# An antibody Fv against a Paenibacillus DUF2508 protein

How can a binder cover oily side chains without burying the neighbouring charges unpaired? That is the problem posed by this largely helical site on a DUF2508 domain-containing protein from Paenibacillus. Every structure and binding outcome here is computed, so experiments might disagree.

Target: MVWWKWWNRRTREQQEQVVSEKMMLYREICAAKNDWENAHALFQEAVEADEVDYAIYMLEATEKRYDMLLKRAKRTNLSVLTLSA

Starting Fv: VH: EVQLVESGGGLVQPGGSLRLSCAASGYTDETYYINWVRQAPGKGLEWMGWITSGIGTTIYADSVKGRFTFSLDTSKSTAYLQMNSLRAEDTAVYYCARSKFSRAAEYWGQGTLVTVSS VL: DIQMTQSPSSLSASVGDRVTITCKASQNINSYLAWYQQKPGKAPKALIYSASTLQSGVPYRFSGSGSGTDFTLTISSLQPEDFATYYCQQLYSRSPTFGQGTKVEIK

Predicted structure:
Amino acid sequence: MVWWKWWNRRTREQQEQVVSEKMMLYREICAAKNDWENAHALFQEAVEADEVDYAIYMLEATEKRYDMLLKRAKRTNLSVLTLSA
Amino acid sequence: EVQLVESGGGLVQPGGSLRLSCAASGYTDETYYINWVRQAPGKGLEWMGWITSGIGTTIYADSVKGRFTFSLDTSKSTAYLQMNSLRAEDTAVYYCARSKFSRAAEYWGQGTLVTVSS
Amino acid sequence: DIQMTQSPSSLSASVGDRVTITCKASQNINSYLAWYQQKPGKAPKALIYSASTLQSGVPYRFSGSGSGTDFTLTISSLQPEDFATYYCQQLYSRSPTFGQGTKVEIK
Repeated sequence: MVWWKWWNRRTREQQEQVVSEKMMLYREICAAKNDWENAHALFQEAVEADEVDYAIYMLEATEKRYDMLLKRAKRTNLSVLTLSA
Repeated sequence: EVQLVESGGGLVQPGGSLRLSCAASGYTDETYYINWVRQAPGKGLEWMGWITSGIGTTIYADSVKGRFTFSLDTSKSTAYLQMNSLRAEDTAVYYCARSKFSRAAEYWGQGTLVTVSS
Repeated sequence: DIQMTQSPSSLSASVGDRVTITCKASQNINSYLAWYQQKPGKAPKALIYSASTLQSGVPYRFSGSGSGTDFTLTISSLQPEDFATYYCQQLYSRSPTFGQGTKVEIK
């Protein structure tokens, strides 16, 4: 095997793994955003005291997960603005 | 360090429109709620609604629903309050304030005065 | 909407006094209540959230208590900088309403 072809293959595989990891993070962010939106809908529909309390917990949890993923996106230079488009 | 600055207040006639801006400075990698709160001269605080970062969900108080619209431009870190069909009772200092859900608003702007008078 | 009623509407006190302000909700709000301080010409400043959790940087002479419908803000030893108007706000409902305010004045 020519060393140039082997070295180019390793570089290509490393680039492909970085792209795959960013796509996984993108999908997680989209899912977290949807879960947060659904938790807001739950809160708007809640009537009974236990339902309101549950909805507030769900909102805080989904909000925290979305925040966590946004911080990870920042550390990996993944633009959130391009994800929301 | 988060700082909020309101602008766009002034004198407007009844039935008129006005757009307020709430510019945020300082970096944030967390979601937040921009609350709009007003205070008529010599009166207490009135919550008017909020808009969430990220998803843009809005809730309006009944007193302003249908007349006021919130928006958020995340690329400019600026929230907007569009006020239409203004009435004399809308005369107030208008604040924007940033919070997490179900928590006290920790960051407040200085306020901008809106006067609705003929 | 949930109505928040503060008592008293105003009070006069001396430096060093223990001051108690109450806030009553028209229905159960669990512990989703905040307290704010506002000085003339200034924006409000958050003091307490979740009924009893002090905001960072707020002096320990401020404390909050209560759950359900009845809530209390206490200033254990009033200082000159504490003369202000205090507001409660419920954070339980979709429309987080404020109380009407309590003005604390120098005696």

Numbering is sequential along each chain, with no antibody scheme applied. Each round mutates the reference, the best design so far, and is compared with it.

## The central face and the light-chain rim

Round 1. Heavy-chain Tyr33 contacts target Trp36 and hydrogen-bonds to His40 and Glu63; light-chain Ser93 grazes target Phe43. Is predicted binding worse after heavy-chain p.Tyr33Ala + light-chain p.Ser93Thr?

Result: Yes, far worse. No reliable pose emerges. Losing tyrosine's ring and hydroxyl is a plausible cause, though the mutations are not separated.

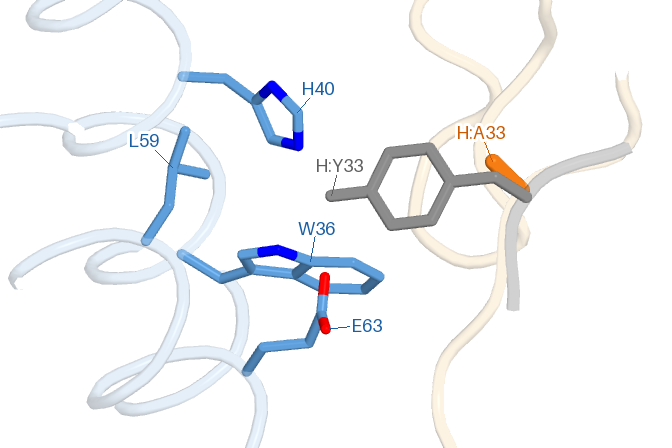
Heavy-chain p.Tyr33Ala, overlaid on the earlier pose (old side chain gray, new orange), with target Trp36, His40, Leu59 and Glu63 in blue. Only one of the repeated predictions is pictured each time, with dashes for its possible hydrogen bonds; a bond that most other predictions lack is treated as absent in the text.

Round 2. Heavy-chain Ser102 brushes target Ile56 and Glu60, and light-chain Ser93 brushes target Phe43. Does heavy-chain p.Ser102Thr + light-chain p.Ser93Asp improve binding, or is it a liability?

Result: It is a predicted liability. The pose is uncertain, and such faint original contacts do not explain the loss.

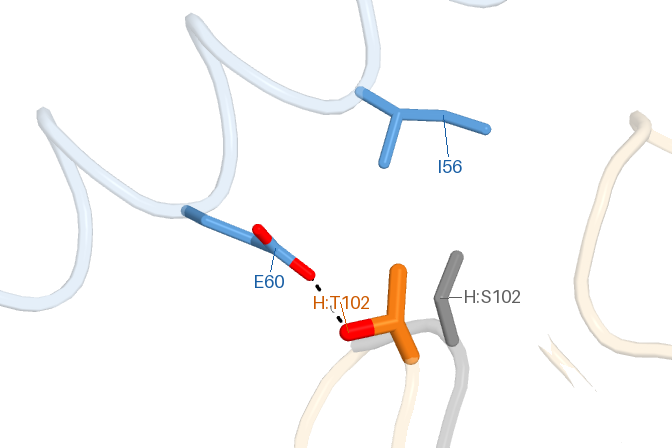
Heavy-chain p.Ser102Thr beside target Ile56 and Glu60.

Round 3. Heavy-chain Lys100 forms salt bridges with target Glu63 and Asp67; light-chain Asn30 just reaches target Asp53. Is heavy-chain p.Lys100His + light-chain p.Asn30Tyr worth making?

Result: Probably not; binding is predicted to fall. No trustworthy pose is found. Shorter and mostly uncharged, histidine may serve the acids poorly, but the new tyrosine could also contribute.

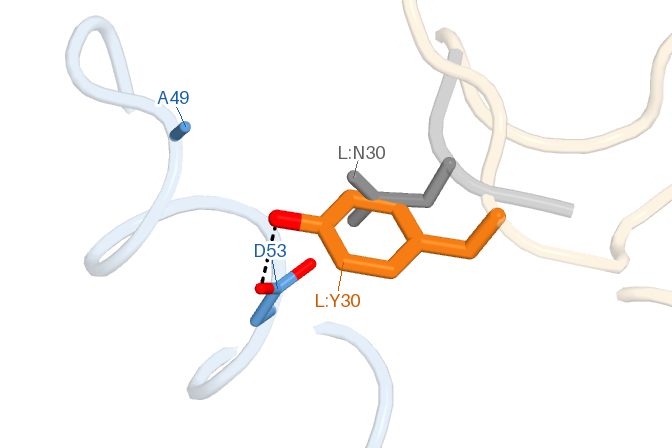
Light-chain p.Asn30Tyr beside target Ala49 and Asp53.

Round 4. Heavy-chain Tyr33 again starts against target Trp36, His40 and Glu63. Does p.Tyr33Asn alone gain or lose affinity?

Result: It loses predicted affinity, and its placement is unresolved. Asparagine can hydrogen-bond but, like alanine, lacks tyrosine's reach and aromatic surface, which this position seems to need.

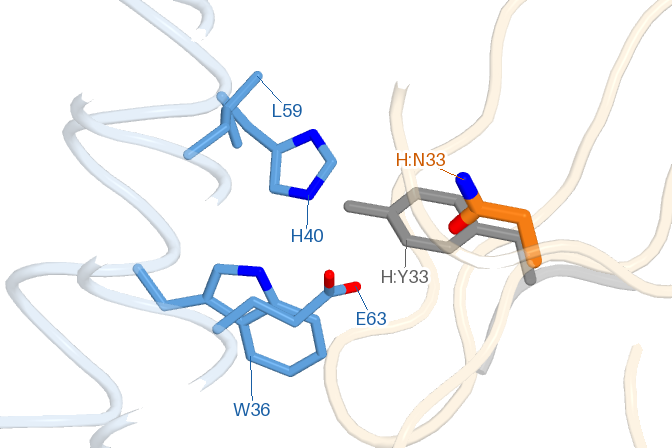
Heavy-chain p.Tyr33Asn with target Trp36, His40, Leu59 and Glu63.

## The charged patches and nearby leucine

Round 5. Light-chain Tyr32 hydrogen-bonds to target Asp53 and rests on Ile56. Is predicted binding worse after p.Tyr32Arg?

Result: No, it is better, and this becomes the reference. Arginine trades those contacts for a salt bridge with target Glu60. A long, positive side chain apparently suits this acidic stretch.

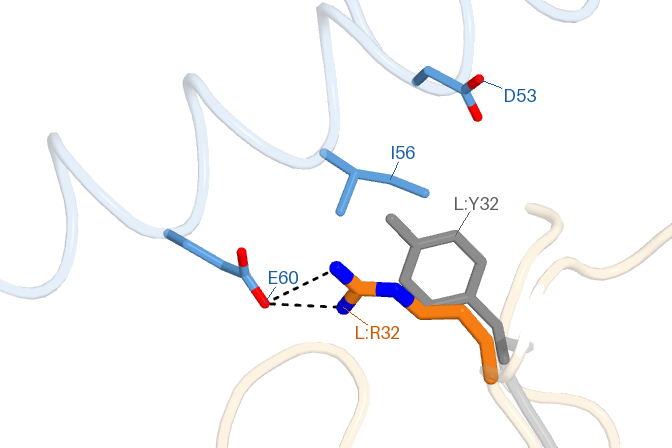
Light-chain p.Tyr32Arg with target Asp53, Ile56 and Glu60.

Round 6. Heavy-chain Ile59 touches target Gln44, while heavy-chain Phe101 covers target Phe43, Ile56, Leu59 and Glu60. Does p.Ile59Leu + p.Phe101Val help or hinder?

Result: It hinders predicted binding. Heavy-chain Leu59 makes no stable contact, and Val101 touches target Leu59, Glu60 and Glu63 but misses Phe43 and Ile56. Valine may be too small for this hydrophobic patch, though neither mutation is isolated.

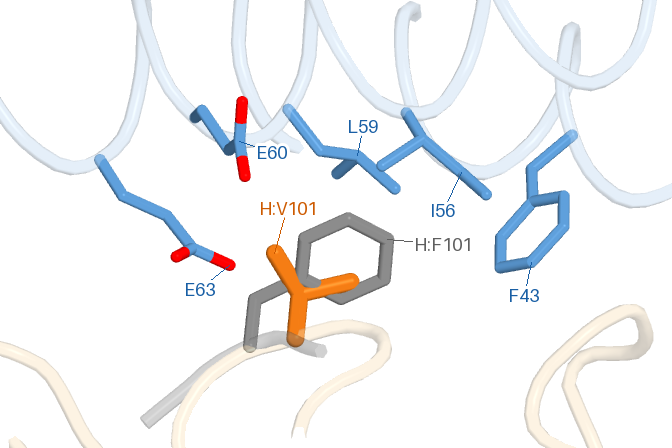
Heavy-chain p.Phe101Val with target Phe43, Ile56, Leu59, Glu60 and Glu63.

Round 7. Heavy-chain Asp29 lies against target Lys71 and Lys74; light-chain Arg32 pairs with target Glu60. Is heavy-chain p.Asp29Gly + light-chain p.Arg32Ser worthwhile?

Result: Probably not; a large loss is predicted. No dependable pose remains. Each mutation removes a charge facing an opposite one, so either could be responsible.

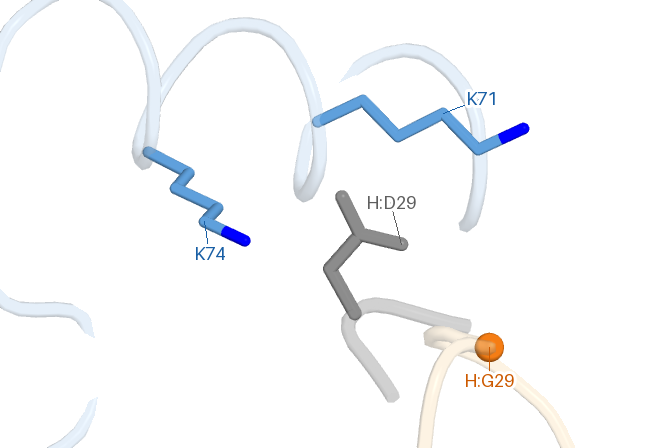
Heavy-chain p.Asp29Gly, overlaid on the earlier pose, with target Lys71 and Lys74.

## CDR-H2 and the hydrophobic patch

Round 8. Heavy-chain Ile55 sits against target Lys33, Trp36 and Glu37. Does p.Ile55Pro gain or lose affinity?

Result: Neither; predicted affinity is about the same, and the reference stands. Proline keeps target Trp36 and Glu37, so a compact nonpolar ring seems sufficient. Elsewhere, heavy-chain Asp29 gains a salt bridge to target Lys74, while heavy-chain Lys100 loses its bridge to target Glu63.

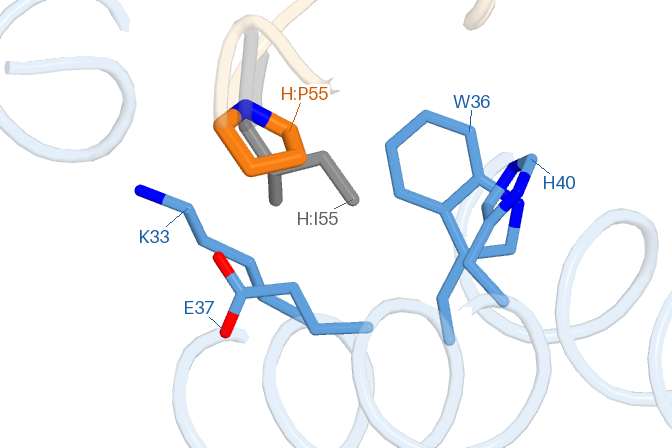
Heavy-chain p.Ile55Pro with target Lys33, Trp36, Glu37 and His40.

Round 9. Heavy-chain Phe101 spans target Phe43, Ile56, Leu59 and Glu60. Is predicted binding worse after p.Phe101Tyr?

Result: Yes, far worse. The ring keeps the same partners, so local contacts do not explain it. The hydroxyl may be costly to bury or may shift the Fv, whose heavy chain loses some contact with target Gln44, Asp67 and Lys71.

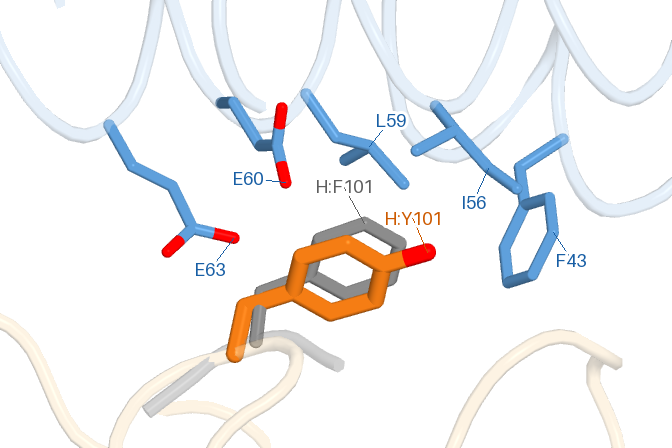
Heavy-chain p.Phe101Tyr with target Phe43, Ile56, Leu59, Glu60 and Glu63.

Round 10. Heavy-chain Ile55 meets target Lys33, Trp36 and Glu37, and heavy-chain Thr57 meets target His40. Is p.Ile55Pro + p.Thr57Ile an improvement or a liability?

Result: It is a predicted improvement, and both mutations enter the reference. Proline holds all its predecessor's partners, while isoleucine reaches target Glu37 as well as His40. Since proline alone is neutral, the larger nonpolar surface at heavy-chain 57 likely supplies the gain, at least alongside proline.

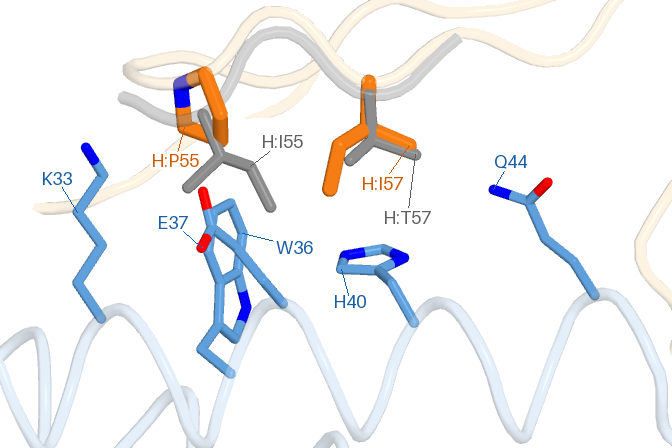
Heavy-chain p.Ile55Pro + p.Thr57Ile with target Lys33, Trp36, Glu37, His40 and Gln44.

## CDR-L3 and the heavy-chain loops

Round 11. Heavy-chain Thr58 skims target Gln44. Light-chain Tyr92 lies on target Val52 and Ile56, hydrogen-bonding to Asp53 and the Ala49 backbone. Is heavy-chain p.Thr58Ser + light-chain p.Tyr92Thr worth making?

Result: Probably not; predicted binding drops sharply. The serine has no lasting contact, and the threonine only grazes target Phe43, Val52 and Ile56. Losing tyrosine's packing and hydrogen bonds is the likelier cause, though it is not tested alone.

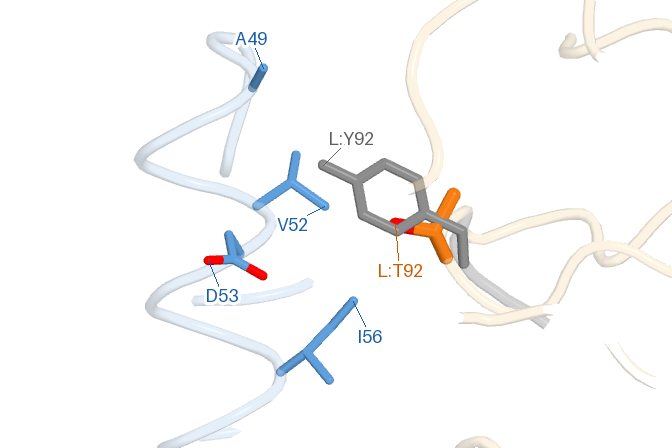
Light-chain p.Tyr92Thr with target Ala49, Val52, Asp53 and Ile56.

Round 12. Heavy-chain Thr31 touches target Trp36 and Tyr66 and hydrogen-bonds to Asp67 through both backbone and side chain. Light-chain Ser93 brushes target Phe43. Does heavy-chain p.Thr31Tyr + light-chain p.Ser93Gly gain or lose affinity?

Result: It loses a great deal of predicted affinity. Tyrosine keeps the packing and backbone bond but not the side-chain bond to target Asp67, which may require a short hydroxyl-bearing residue. Glycine still brushes target Phe43, but could contribute by loosening its loop.

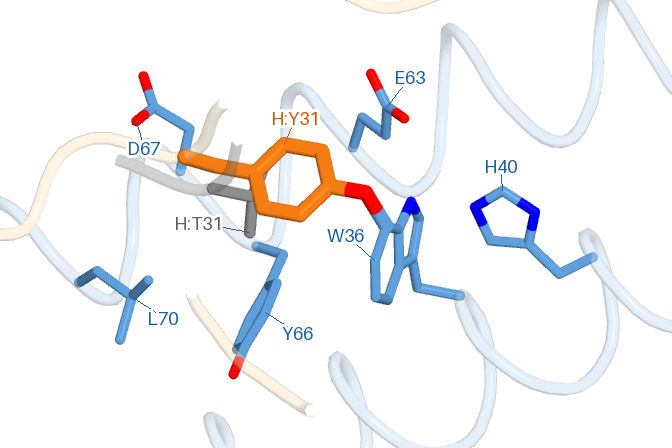
Heavy-chain p.Thr31Tyr with target Trp36, His40, Glu63, Tyr66, Asp67 and Leu70.

Round 13. Heavy-chain Ile59 contacts target Gln44. Light-chain Arg94 lies along target Phe43 and Gln44, bonding to the Gln44 and Ala46 backbones. Is predicted binding worse after heavy-chain p.Ile59Leu + light-chain p.Arg94Lys?

Result: No, it is better, and the reference takes both. Leucine keeps its target Gln44 contact, and lysine keeps everything but the Ala46 bond. The contacts neither explain the gain nor assign it to either mutation.

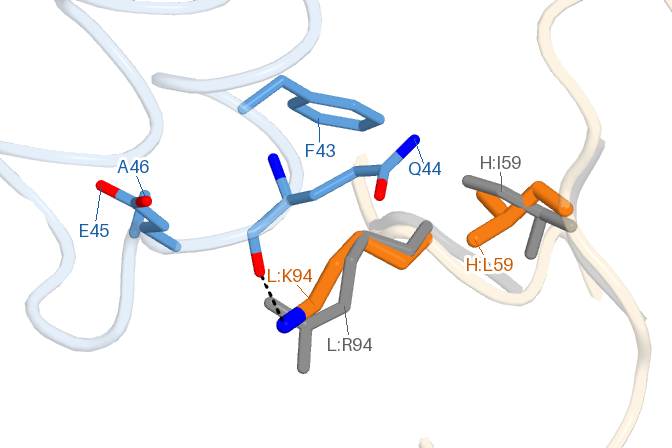
Light-chain p.Arg94Lys + heavy-chain p.Ile59Leu with target Phe43, Gln44, Glu45 and Ala46.

## The helical face and the Gln44 edge

Round 14. Heavy-chain Tyr27 leans on target Lys74, and heavy-chain Pro55 on target Lys33, Trp36 and Glu37. Does p.Tyr27Val + p.Pro55Arg help or hinder?

Result: It greatly hinders predicted binding. Valine loses steady contact, arginine retains only target Glu37, and heavy-chain Asp29 and Glu30 let go of target Lys71. Lost packing at either position, or arginine's charge near target Lys33, could be responsible.

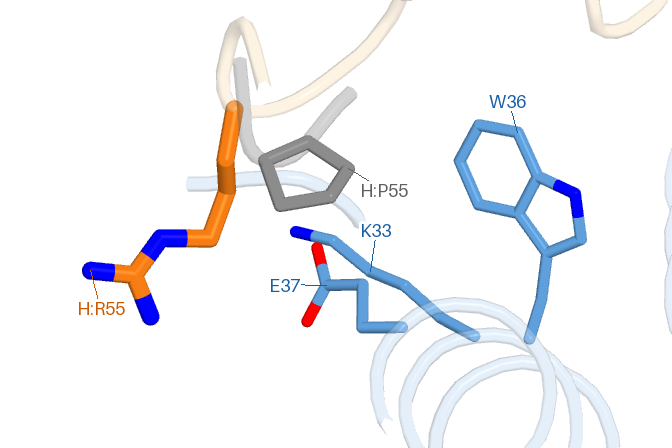
Heavy-chain p.Pro55Arg with target Lys33, Trp36 and Glu37.

Round 15. Heavy-chain Ile57 fits against target Glu37 and His40. Is p.Ile57Tyr worthwhile?

Result: Probably not; a large loss is predicted. Tyrosine keeps both partners, but heavy-chain Tyr27, Asp29 and Tyr33 lose target Lys74, Lys71 and Trp36, respectively, while the light chain gains contacts. The bulky ring may tilt the Fv.

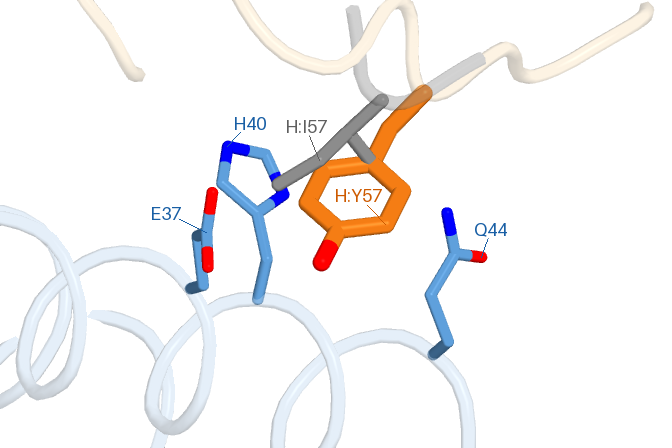
Heavy-chain p.Ile57Tyr with target Glu37, His40 and Gln44.

Round 16. Heavy-chain Thr31 touches target Trp36 and Tyr66 and bonds to Asp67. Heavy-chain Phe101 covers target Phe43, Ile56, Leu59 and Glu60, its backbone bonding to Glu63. Does p.Thr31Val + p.Phe101Leu gain or lose affinity?

Result: It loses heavily in predicted affinity. Valine packs but, like tyrosine there, makes no side-chain bond to target Asp67. Leucine retains only target Leu59. Both losses echo earlier rounds, and either may matter.

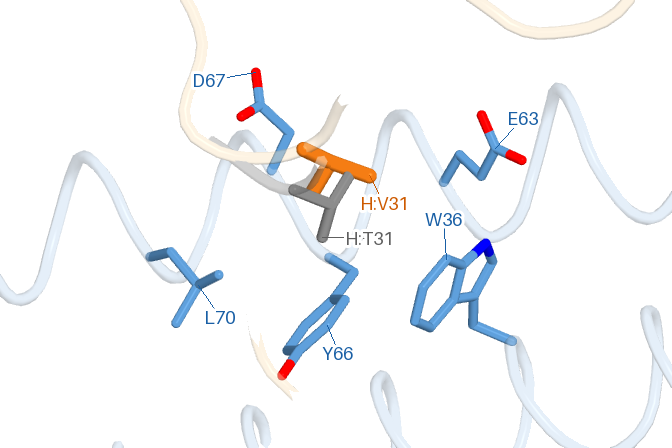
Heavy-chain p.Thr31Val with target Trp36, Glu63, Tyr66, Asp67 and Leu70.

Round 17. Heavy-chain Glu30 forms a salt bridge with target Lys71 but sits near the like-charged Asp67. Light-chain Lys94 contacts target Phe43 and Gln44, bonding to the latter's backbone. Is predicted binding worse after heavy-chain p.Glu30Gln + light-chain p.Lys94Gln?

Result: Yes, it is worse. Heavy-chain Gln30 touches only target Asp67. Light-chain Gln94 leaves target Gln44 and bonds to the Phe43 and Ala46 backbones. The lost salt bridge may outweigh the relieved repulsion, though the mutations are not separated.

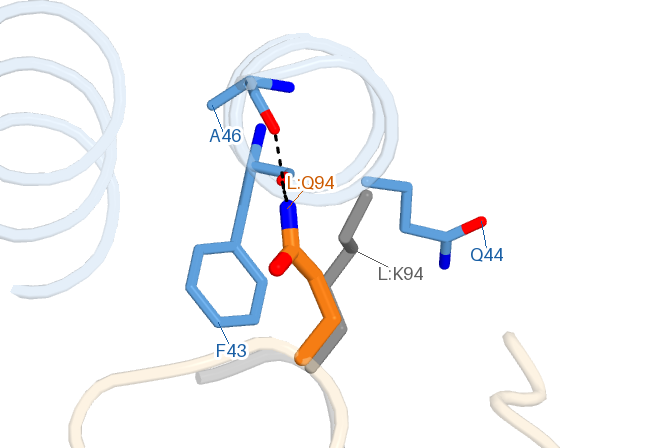
Light-chain p.Lys94Gln with target Phe43, Gln44 and Ala46.

## The whole interface

The best design comes from round 13 and carries heavy-chain p.Ile55Pro + p.Thr57Ile + p.Ile59Leu and light-chain p.Tyr32Arg + p.Arg94Lys. It is predicted to bind far better than the start, with moderate confidence in the modelled interface.

Final Fv: VH: EVQLVESGGGLVQPGGSLRLSCAASGYTDETYYINWVRQAPGKGLEWMGWITSGPGITLYADSVKGRFTFSLDTSKSTAYLQMNSLRAEDTAVYYCARSKFSRAAEYWGQGTLVTVSS VL: DIQMTQSPSSLSASVGDRVTITCKASQNINSRLAWYQQKPGKAPKALIYSASTLQSGVPYRFSGSGSGTDFTLTISSLQPEDFATYYCQQLYSKSPTFGQGTKVEIK

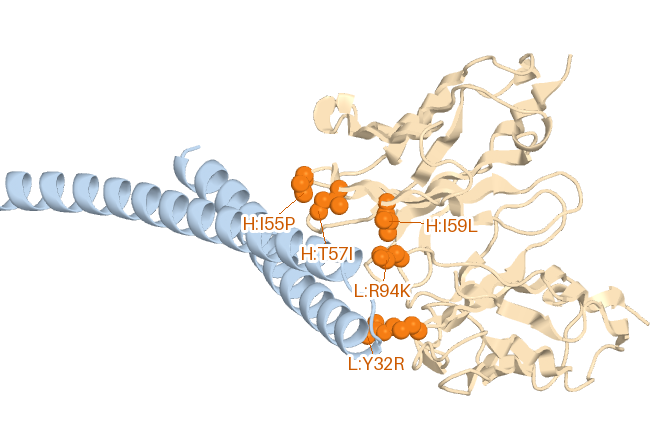
The final complex, with the target pale blue, the binder pale orange and side chains that differ from the start as orange spheres.

The predictions favor an aromatic centre: heavy-chain Phe101 over target Phe43, Ile56 and Leu59, heavy-chain Tyr33 against target Trp36 and His40, and light-chain Tyr92 on target Val52 and Ile56. Around it they favor complementary charges, with light-chain Arg32 facing target Glu60, heavy-chain Lys100 facing target Asp67, and heavy-chain Asp29 and Glu30 facing target Lys71 and Lys74.

They also favor a small hydroxyl-bearing residue at heavy-chain 31, modest nonpolar residues at heavy-chain 55 and 57, and lysine at light-chain 94 together with leucine at heavy-chain 59.

Single mutations argue against asparagine at heavy-chain 33 and tyrosine at heavy-chain 57 or 101. Less certainly, paired mutations argue against shrinking the other central aromatics or removing the complementary charges.